# Shaping a helical minibinder for a DUF4890 protein

The target was a DUF4890 domain-containing protein from Flavobacteriaceae, and the sequence used may represent a single domain of it. Its binding site lay on two stretches of chain, far apart in sequence, each contributing helix and loop residues. The binder was a 90-residue helical miniprotein.

Target sequence: MKKLILLAITFFAMNVCMAQDPIYQNGNDRFEKEAYKLAKEYNKKLVLSGKQFNLFQKKIEEFKIKREKIEKQYKGKEKLDMLYKLQAQETGEMRNILTQPQFRLYEEIKPKYQPLEVVE

Starting binder sequence: MSVEELKREALEIIDALLSGEMDKEAAARILKRIRRVLREFRDVLDDEDAREFYRVMKLIYNFLPPRPLNERRVRDAREVAEMAVERLGQ

Predicted starting complex, target first:
Amino acid sequence: MKKLILLAITFFAMNVCMAQDPIYQNGNDRFEKEAYKLAKEYNKKLVLSGKQFNLFQKKIEEFKIKREKIEKQYKGKEKLDMLYKLQAQETGEMRNILTQPQFRLYEEIKPKYQPLEVVE
Amino acid sequence: MSVEELKREALEIIDALLSGEMDKEAAARILKRIRRVLREFRDVLDDEDAREFYRVMKLIYNFLPPRPLNERRVRDAREVAEMAVERLGQ
Repeated sequence: MKKLILLAITFFAMNVCMAQDPIYQNGNDRFEKEAYKLAKEYNKKLVLSGKQFNLFQKKIEEFKIKREKIEKQYKGKEKLDMLYKLQAQETGEMRNILTQPQFRLYEEIKPKYQPLEVVE
Repeated sequence: MSVEELKREALEIIDALLSGEMDKEAAARILKRIRRVLREFRDVLDDEDAREFYRVMKLIYNFLPPRPLNERRVRDAREVAEMAVERLGQ
């Protein structure tokens, strides 16, 4: 039972973990890491509580995923128009996470932290 | 300073921000007091109360830059202070 069964269980567990998770986790990890870094930069100014930080980071991640989808599907003026609307939607949703003073500061600093004109 | 002394100074800073007219000289005095407590709070951030006081002072400081006084920024700093009084005074 002992050593042979233990090795088989270990081998199957490793294979199942890698086979099911790597593709989705890898894509998810990139946006999650980018959102975390951006949320940390905002936190230097916004001074978020632990709960606010988690919600803020998740919202940033959600909109990074949506942004990439737009950038892959559209070009030129149409892309810029859609990215502008997306940015406005993100800003509006932050109202539910931030206090009014924090939200006003967020709006003021967002053009520096998330410029719309990232690409040419 | 001890944690208790820092918390008392932070509350006095909040009171000063809420109770007086805010001209350039008053803001400069408040900013100087905030910078001092922020510096000292960093040495005691393992204390949970000290972390909450630090966050409040940091946010107020971020609204009152040494630039020309902005009435909206002062109003926002006072709003932060008013909300903090409810939490920290409990």

All structures here were computed, and each outcome reflects a model's assessment of the predicted interface rather than a measurement.

Initially, binder helix 3 laid Arg55, Lys58 and Leu59 against target Val47, with Leu59 also touching Leu46. Binder Asn62 hydrogen-bonded to the backbone of target Lys44 and Lys45, and binder Phe63 covered target Pro101 and Leu105. On helix 4, binder Asp76 and Glu79 formed salt bridges with target Arg104, as binder Arg73 did with target Glu108. Binder Val80 and Met83 rested on target Pro101 and Thr99, respectively.

All mutations were in the binder, and each mutant was built from, and compared with, the best design so far.

## Helix 3 and its surroundings

The mutant L59A, F63L, E79Q was predicted to destabilize the complex greatly, and gave no reliable binding pose. Alanine could cover less of target Leu46 and Val47, leucine offered less surface than phenylalanine, and glutamine lacked the charge that had paired with target Arg104. Their individual effects could not be separated.

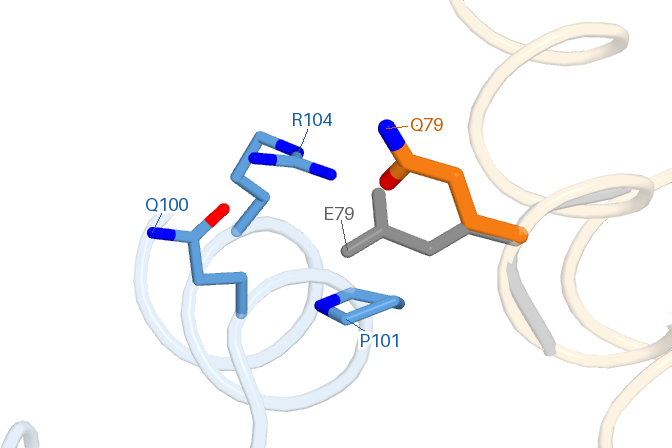
E79Q overlaid on the earlier pose near target Gln100, Pro101 and Arg104, with the old side chain gray, the new one orange and target residues blue. The close-ups each come from a single predicted structure, whose polar contacts are dashed; the text goes by what most predictions agree on, which may be fewer bonds.

V37L with V56A was predicted to stabilize the complex, and this became the best design so far. Neither position, on helices 2 and 3, touched the target consistently before or after. The pose shifted, perhaps through altered packing within the binder, but the contacts did not explain the gain.

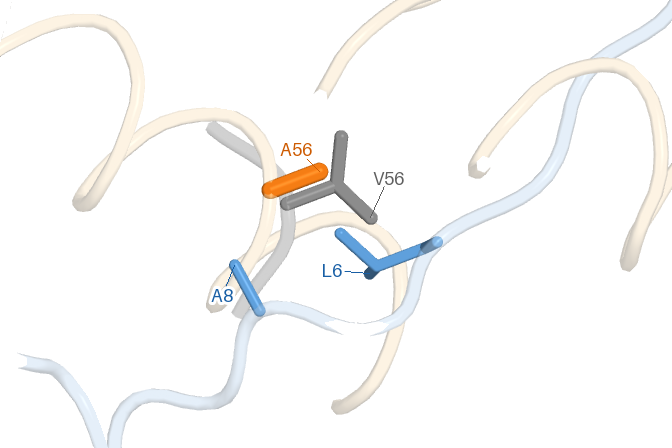
V56A near target Leu6 and Ala8, with the old binder overlaid on the new pose.

A large predicted destabilization followed K58R with E79N. Arginine still lay against target Val47. The shorter, neutral Asn79 kept contact with target Pro101 but lost the salt bridge to Arg104. As the pose moved, binder Asp76 reached target Pro101, while binder Asn62 lost its hydrogen bond to target Lys44. The two missing polar interactions plausibly outweighed the added packing.

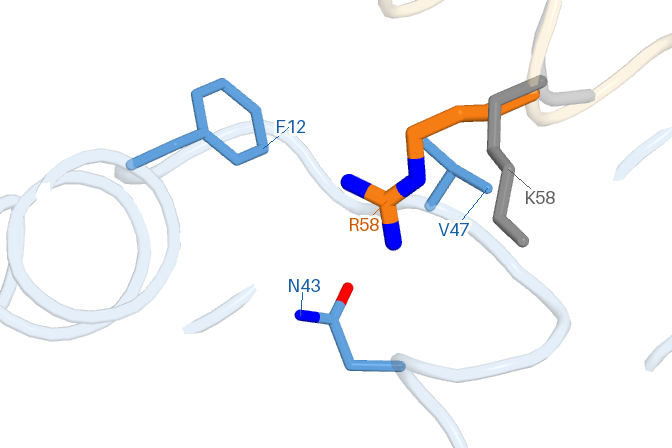
K58R near target Phe12, Asn43 and Val47, with the old binder overlaid on the new pose.

L59R with R73L was predicted to destabilize the complex severely, leaving its pose uncertain. One mutation put a charge where leucine had met nonpolar target Leu46 and Val47; the other removed the charge that had paired with target Glu108. Either mismatch could have been costly.

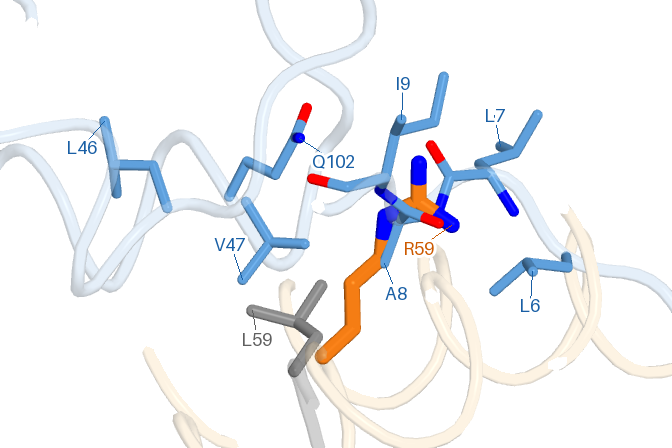
L59R overlaid on the earlier pose near target residues including Leu46, Val47 and Gln102.

For S19R, E52Q and L88V, the prediction was a much less stable complex, with no dependable pose. These positions, on helices 1, 3 and 4, had made no steady target contacts, so no lost interaction accounted for the result.

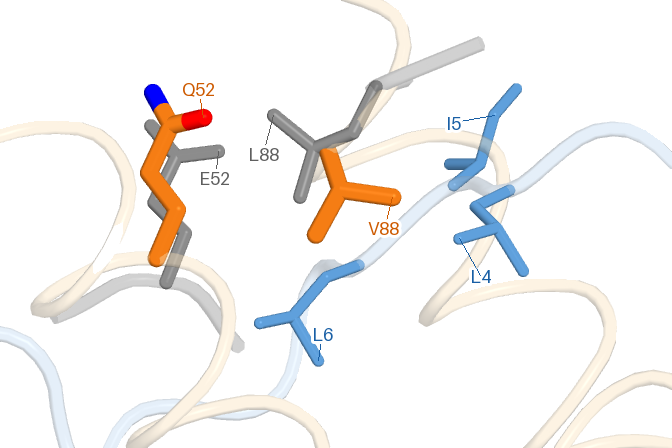
L88V and E52Q overlaid on the earlier pose near target Leu4, Ile5 and Leu6.

## Helix 4 and the neighboring helices

D76P, A84L and E86Q together were predicted to destabilize the complex sharply, and the binder could not be placed reliably. Only Asp76 had engaged the target, through its salt bridge with Arg104. Proline lacks both that charge and a backbone amide hydrogen, so it may also have distorted helix 4.

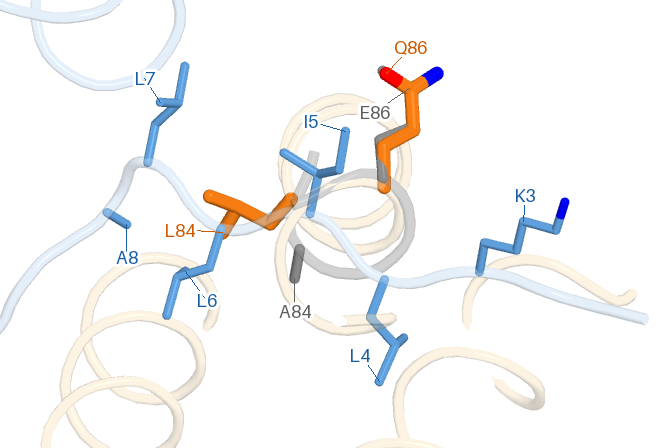
A84L and E86Q overlaid on the earlier pose near target residues Lys3 to Ala8.

The combination K58I, D76S, L88I also brought a large predicted loss of stability and an unresolved pose. Serine could not replace the aspartate's salt bridge to target Arg104, and branched isoleucine may have fitted target Val47 less well than flexible lysine. Binder Leu88 had had no consistent contact to lose.

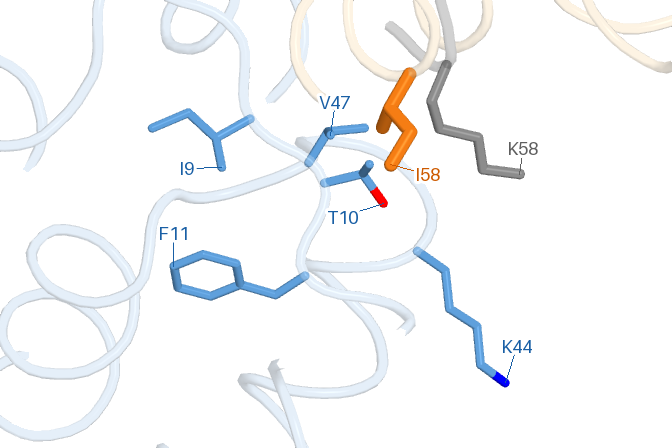
K58I overlaid on the earlier pose near target residues including Lys44 and Val47.

I14V, L18Y and N62I were predicted to destabilize the complex. The two helix 1 positions remained out of steady contact. Binder Ile62 packed against target Lys45, but its hydrocarbon side chain could not reproduce the asparagine's hydrogen bonds to the backbone of Lys44 and Lys45. That was the likeliest cost, although the pose also shifted and binder Asp76 gained contact with target Pro101.

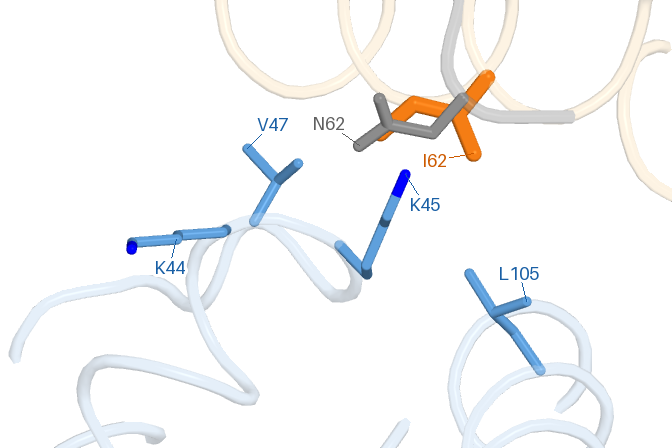
N62I with target Lys44, Lys45, Val47 and Leu105.

With A81T, V85L and E86A, predicted stability fell steeply and no convincing pose emerged. None of these helix 4 residues had consistently touched the target, leaving the loss unexplained by contacts.

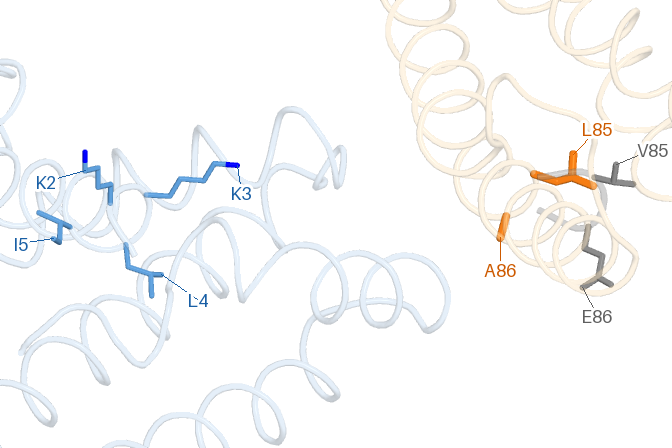
V85L and E86A with target Lys2, Lys3, Leu4 and Ile5.

## The face opposite target Leu105 and Glu108

The mutant E52M, Y54W, R73I was predicted to destabilize the complex greatly, again without a trustworthy pose. Of the three original residues, only Arg73 had a steady target partner, Glu108. As with leucine earlier, a nonpolar replacement could not form that salt bridge, though the two helix 3 mutations may have contributed.

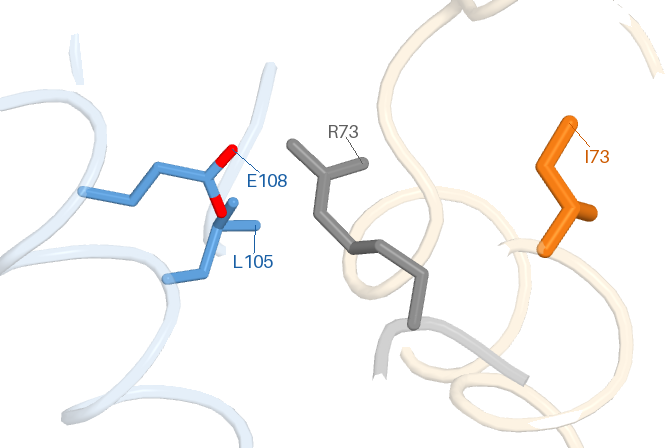
R73I overlaid on the earlier pose near target Leu105 and Glu108.

M22V, F63L and N70K were predicted to stabilize the complex greatly, and were carried forward in the new best design so far. Binder Leu63 kept the phenylalanine's contact with target Leu105 but relinquished Pro101, which binder Asp76 now touched in a shifted pose. In the loops, Val22 made no steady target contact, while Lys70 just grazed target Glu108.

The smaller residue at 63 may have let the helices settle differently, and lysine offered a charge complementary to the glutamate. Neither could be credited alone. F63L had also appeared in the much less stable mutant containing L59A and E79Q, so it did not guarantee a gain.

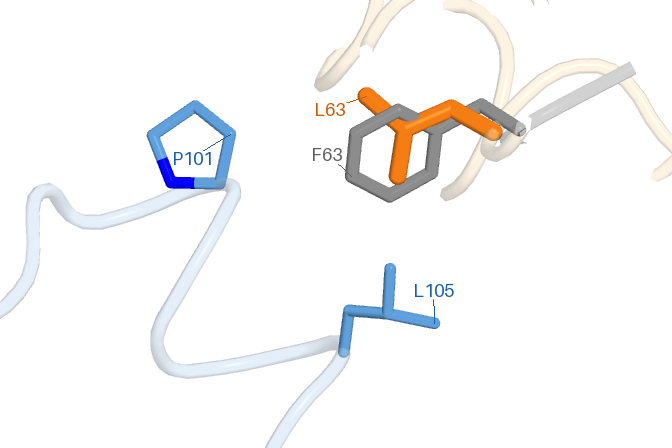
F63L with target Pro101 and Leu105.

L63F, R72S and R73E produced a large predicted destabilization, with no well-defined pose. Binder Arg72 had packed against target Arg104 despite their like charges, so serine removed both a contact and a possible repulsion. Glu73 put a negative charge where arginine had paired with target Glu108. That reversal was a plausible cause, but the restored phenylalanine, replacing leucine beside target Leu105, could also have mattered.

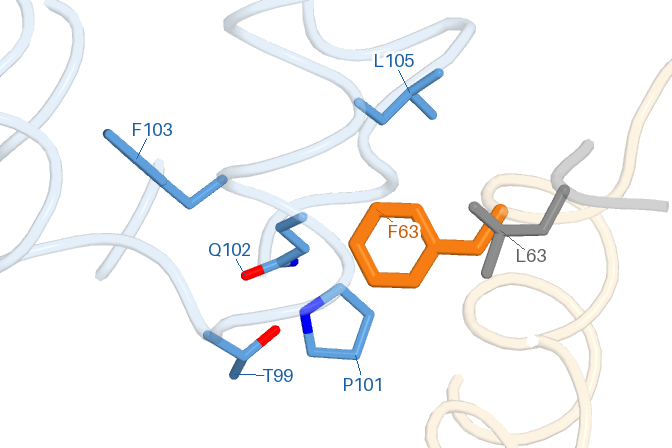
L63F overlaid on the earlier pose near target residues including Pro101, Gln102 and Leu105.

## The periphery and the contacts around target Val47 and Pro101

D47N, F53A and E82R were predicted to stabilize the complex, and joined the best design so far. These binder positions, in a loop, helix 3 and helix 4, had no steady target contacts in either design. The mutations made the binder more positive and removed an aromatic ring, but the contacts offered no explanation for the improvement.

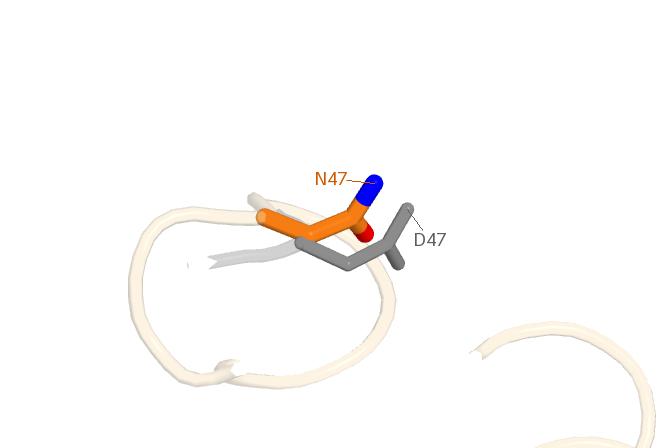
D47N, with no target residue close enough to be drawn.

The mutant L59V, E79I, M83Q was predicted to be far less stable as a complex, and its pose was undetermined. Valine had less reach toward target Leu46 and Val47, isoleucine could not pair with target Arg104, and glutamine made a side chain that had covered target Thr99 and Pro101 more polar. All three could have weakened the fit.

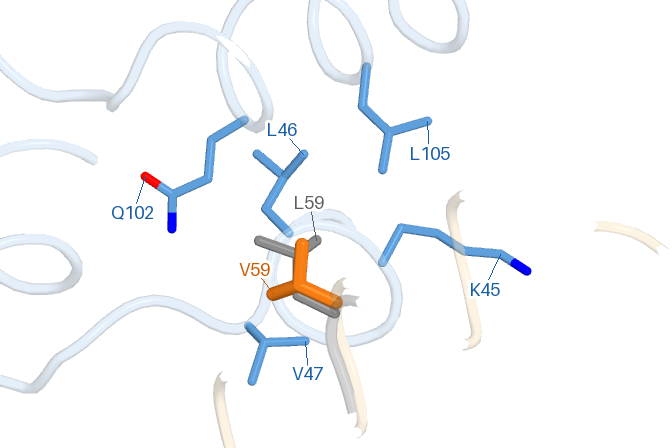
L59V with target Lys45, Leu46, Val47, Gln102 and Leu105.

R55K, R73K and D76Q were predicted to destabilize the complex substantially. Binder Lys73 preserved the salt bridge with target Glu108, and binder Lys55 still touched target Val47, though no longer Ser49. Neutral Gln76 lost the salt bridge and only brushed target Pro101 and Arg104. Binder Leu59 also lost contact with target Leu46. Keeping the two positive charges was evidently not enough to offset these changes.

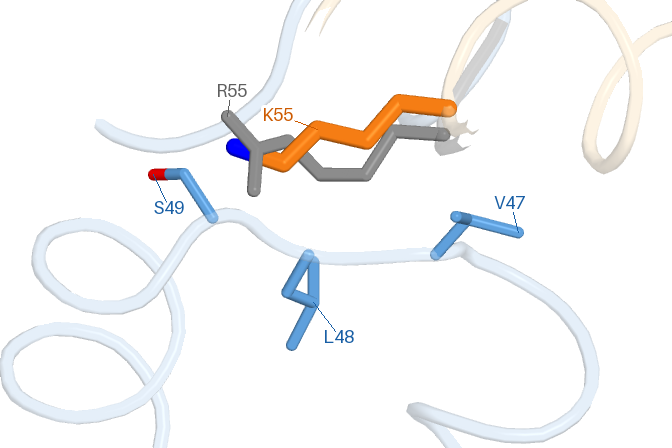
R55K with target Val47, Leu48 and Ser49.

Predicted stability dropped sharply with V80I, M83H and R87Q. Isoleucine maintained the contact with target Pro101, but His83 lost the methionine's hold on target Thr99 and Pro101, and Gln87 lost a faint contact with Thr99. A rigid, polar ring probably followed this surface less well than a flexible, nonpolar chain.

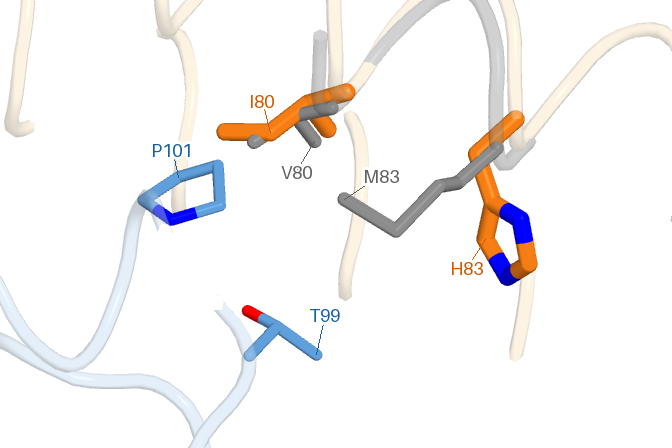
V80I and M83H with target Thr99 and Pro101.

L63F, E79L and M83I were predicted to destabilize the complex greatly. Binder Phe63 touched target Pro101 as well as Leu105, and Leu79 packed on target Gln100 and Pro101. However, the salt bridge from position 79 to target Arg104 disappeared, and Ile83 kept Pro101 but lost Thr99. Extra nonpolar contact apparently did not repay those losses.

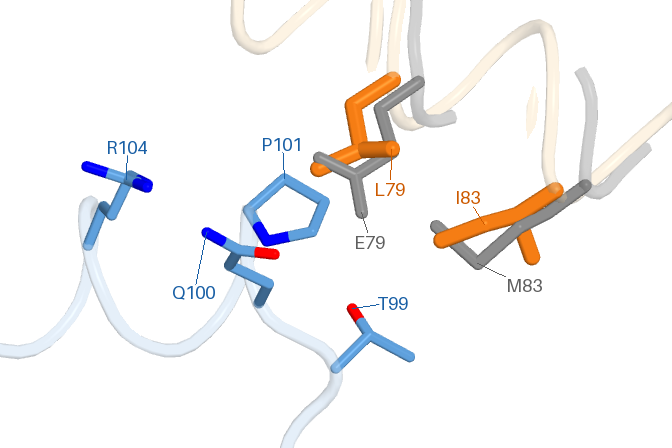
E79L and M83I with target Thr99, Gln100, Pro101 and Arg104.

For K58T, L59I and E79M, the prediction was again a large destabilization. Binder Thr58 touched target Lys45 and Val47, but Ile59 only skimmed its neighbors and lost Val47. Met79 packed on target Gln100 and Pro101 without a salt bridge.

Elsewhere, binder Tyr54 reached target Val47, and binder Arg55 exchanged its Ser49 contact for a hydrogen bond to the Val47 backbone. Binder Asn62 gained target Leu105 but lost both backbone hydrogen bonds. The new contacts seemed a poor substitute for the original arrangement.

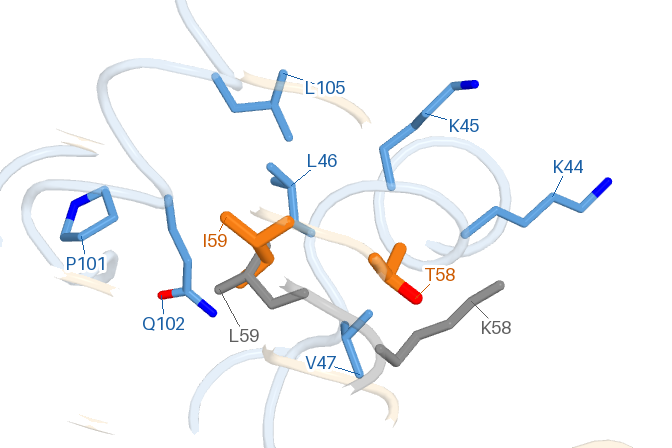
L59I and K58T with target residues including Lys45, Leu46, Val47 and Pro101.

L59F, D76E and R87W were predicted to destabilize the complex severely. Phenylalanine kept target Leu46 and Val47 and added Pro101, Gln102 and Leu105, but the pose shifted and binder Glu79 lost Pro101. Glu76 retained its negative charge yet only grazed target Arg104, without a salt bridge, and Trp87 made no steady contact. The larger side chains may have displaced helix 4, suggesting that geometry mattered alongside charge.

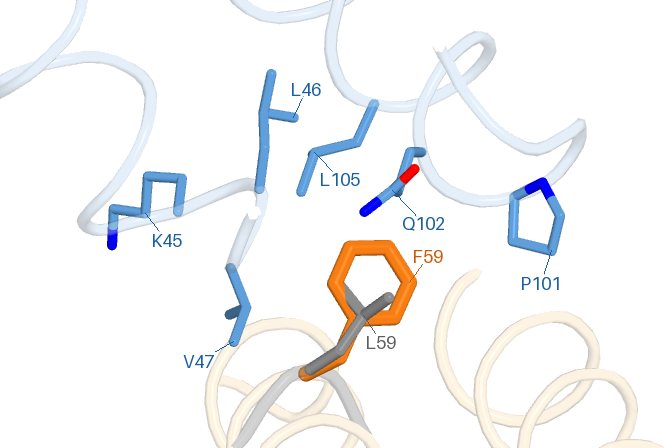
L59F with target Lys45, Leu46, Val47, Pro101, Gln102 and Leu105.

## The assembled interface

The best design overall carried M22V, V37L, D47N, F53A, V56A, F63L, N70K and E82R. It was predicted to form a far more stable complex than the starting binder, with a confidently modelled interface. Of its mutated residues, only Leu63 made a steady target contact.

Final binder sequence: MSVEELKREALEIIDALLSGEVDKEAAARILKRIRRLLREFRDVLDNEDAREAYRAMKLIYNLLPPRPLKERRVRDAREVARMAVERLGQ

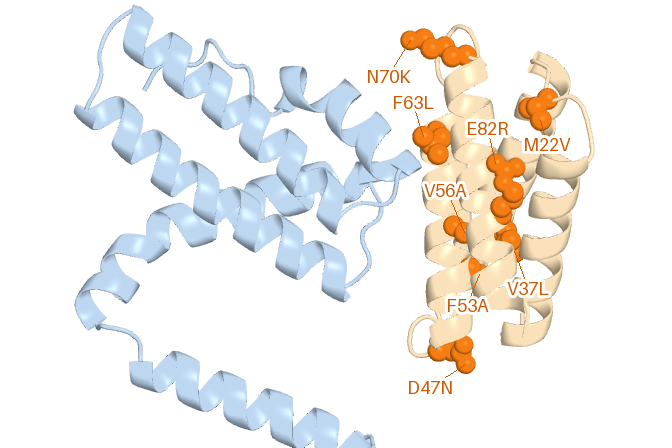
The final complex, with the target pale blue, the binder pale orange and side chains differing from the start shown as orange spheres.

The predictions favored a binder that engaged both stretches of the site, although every mutant combined mutations, making single-position preferences inferences. On helix 3, they favored Leu59 against target Leu46 and Val47, supported by the long side chains of Arg55 and Lys58. Beside these, binder Asn62 supplied hydrogen bonds to the backbone of target Lys44 and Lys45, and binder Leu63 provided a compact nonpolar contact with target Leu105.

On helix 4, they favored acidic Asp76 and Glu79 opposite target Arg104, and basic Arg73 opposite target Glu108, which binder Arg72 also paired with in the final model. Nonpolar Val80 and Met83 covered target Pro101, with methionine also reaching Thr99.

The predictions argued against neutralizing or reversing those charges, lengthening Asp76, removing the hydrogen-bonding group at 62, or replacing Leu59 and Met83. More nonpolar contact did not rescue mutants that had lost salt bridges or backbone hydrogen bonds. Mutations outside the interface shifted predicted stability in both directions, so they could not be assumed harmless.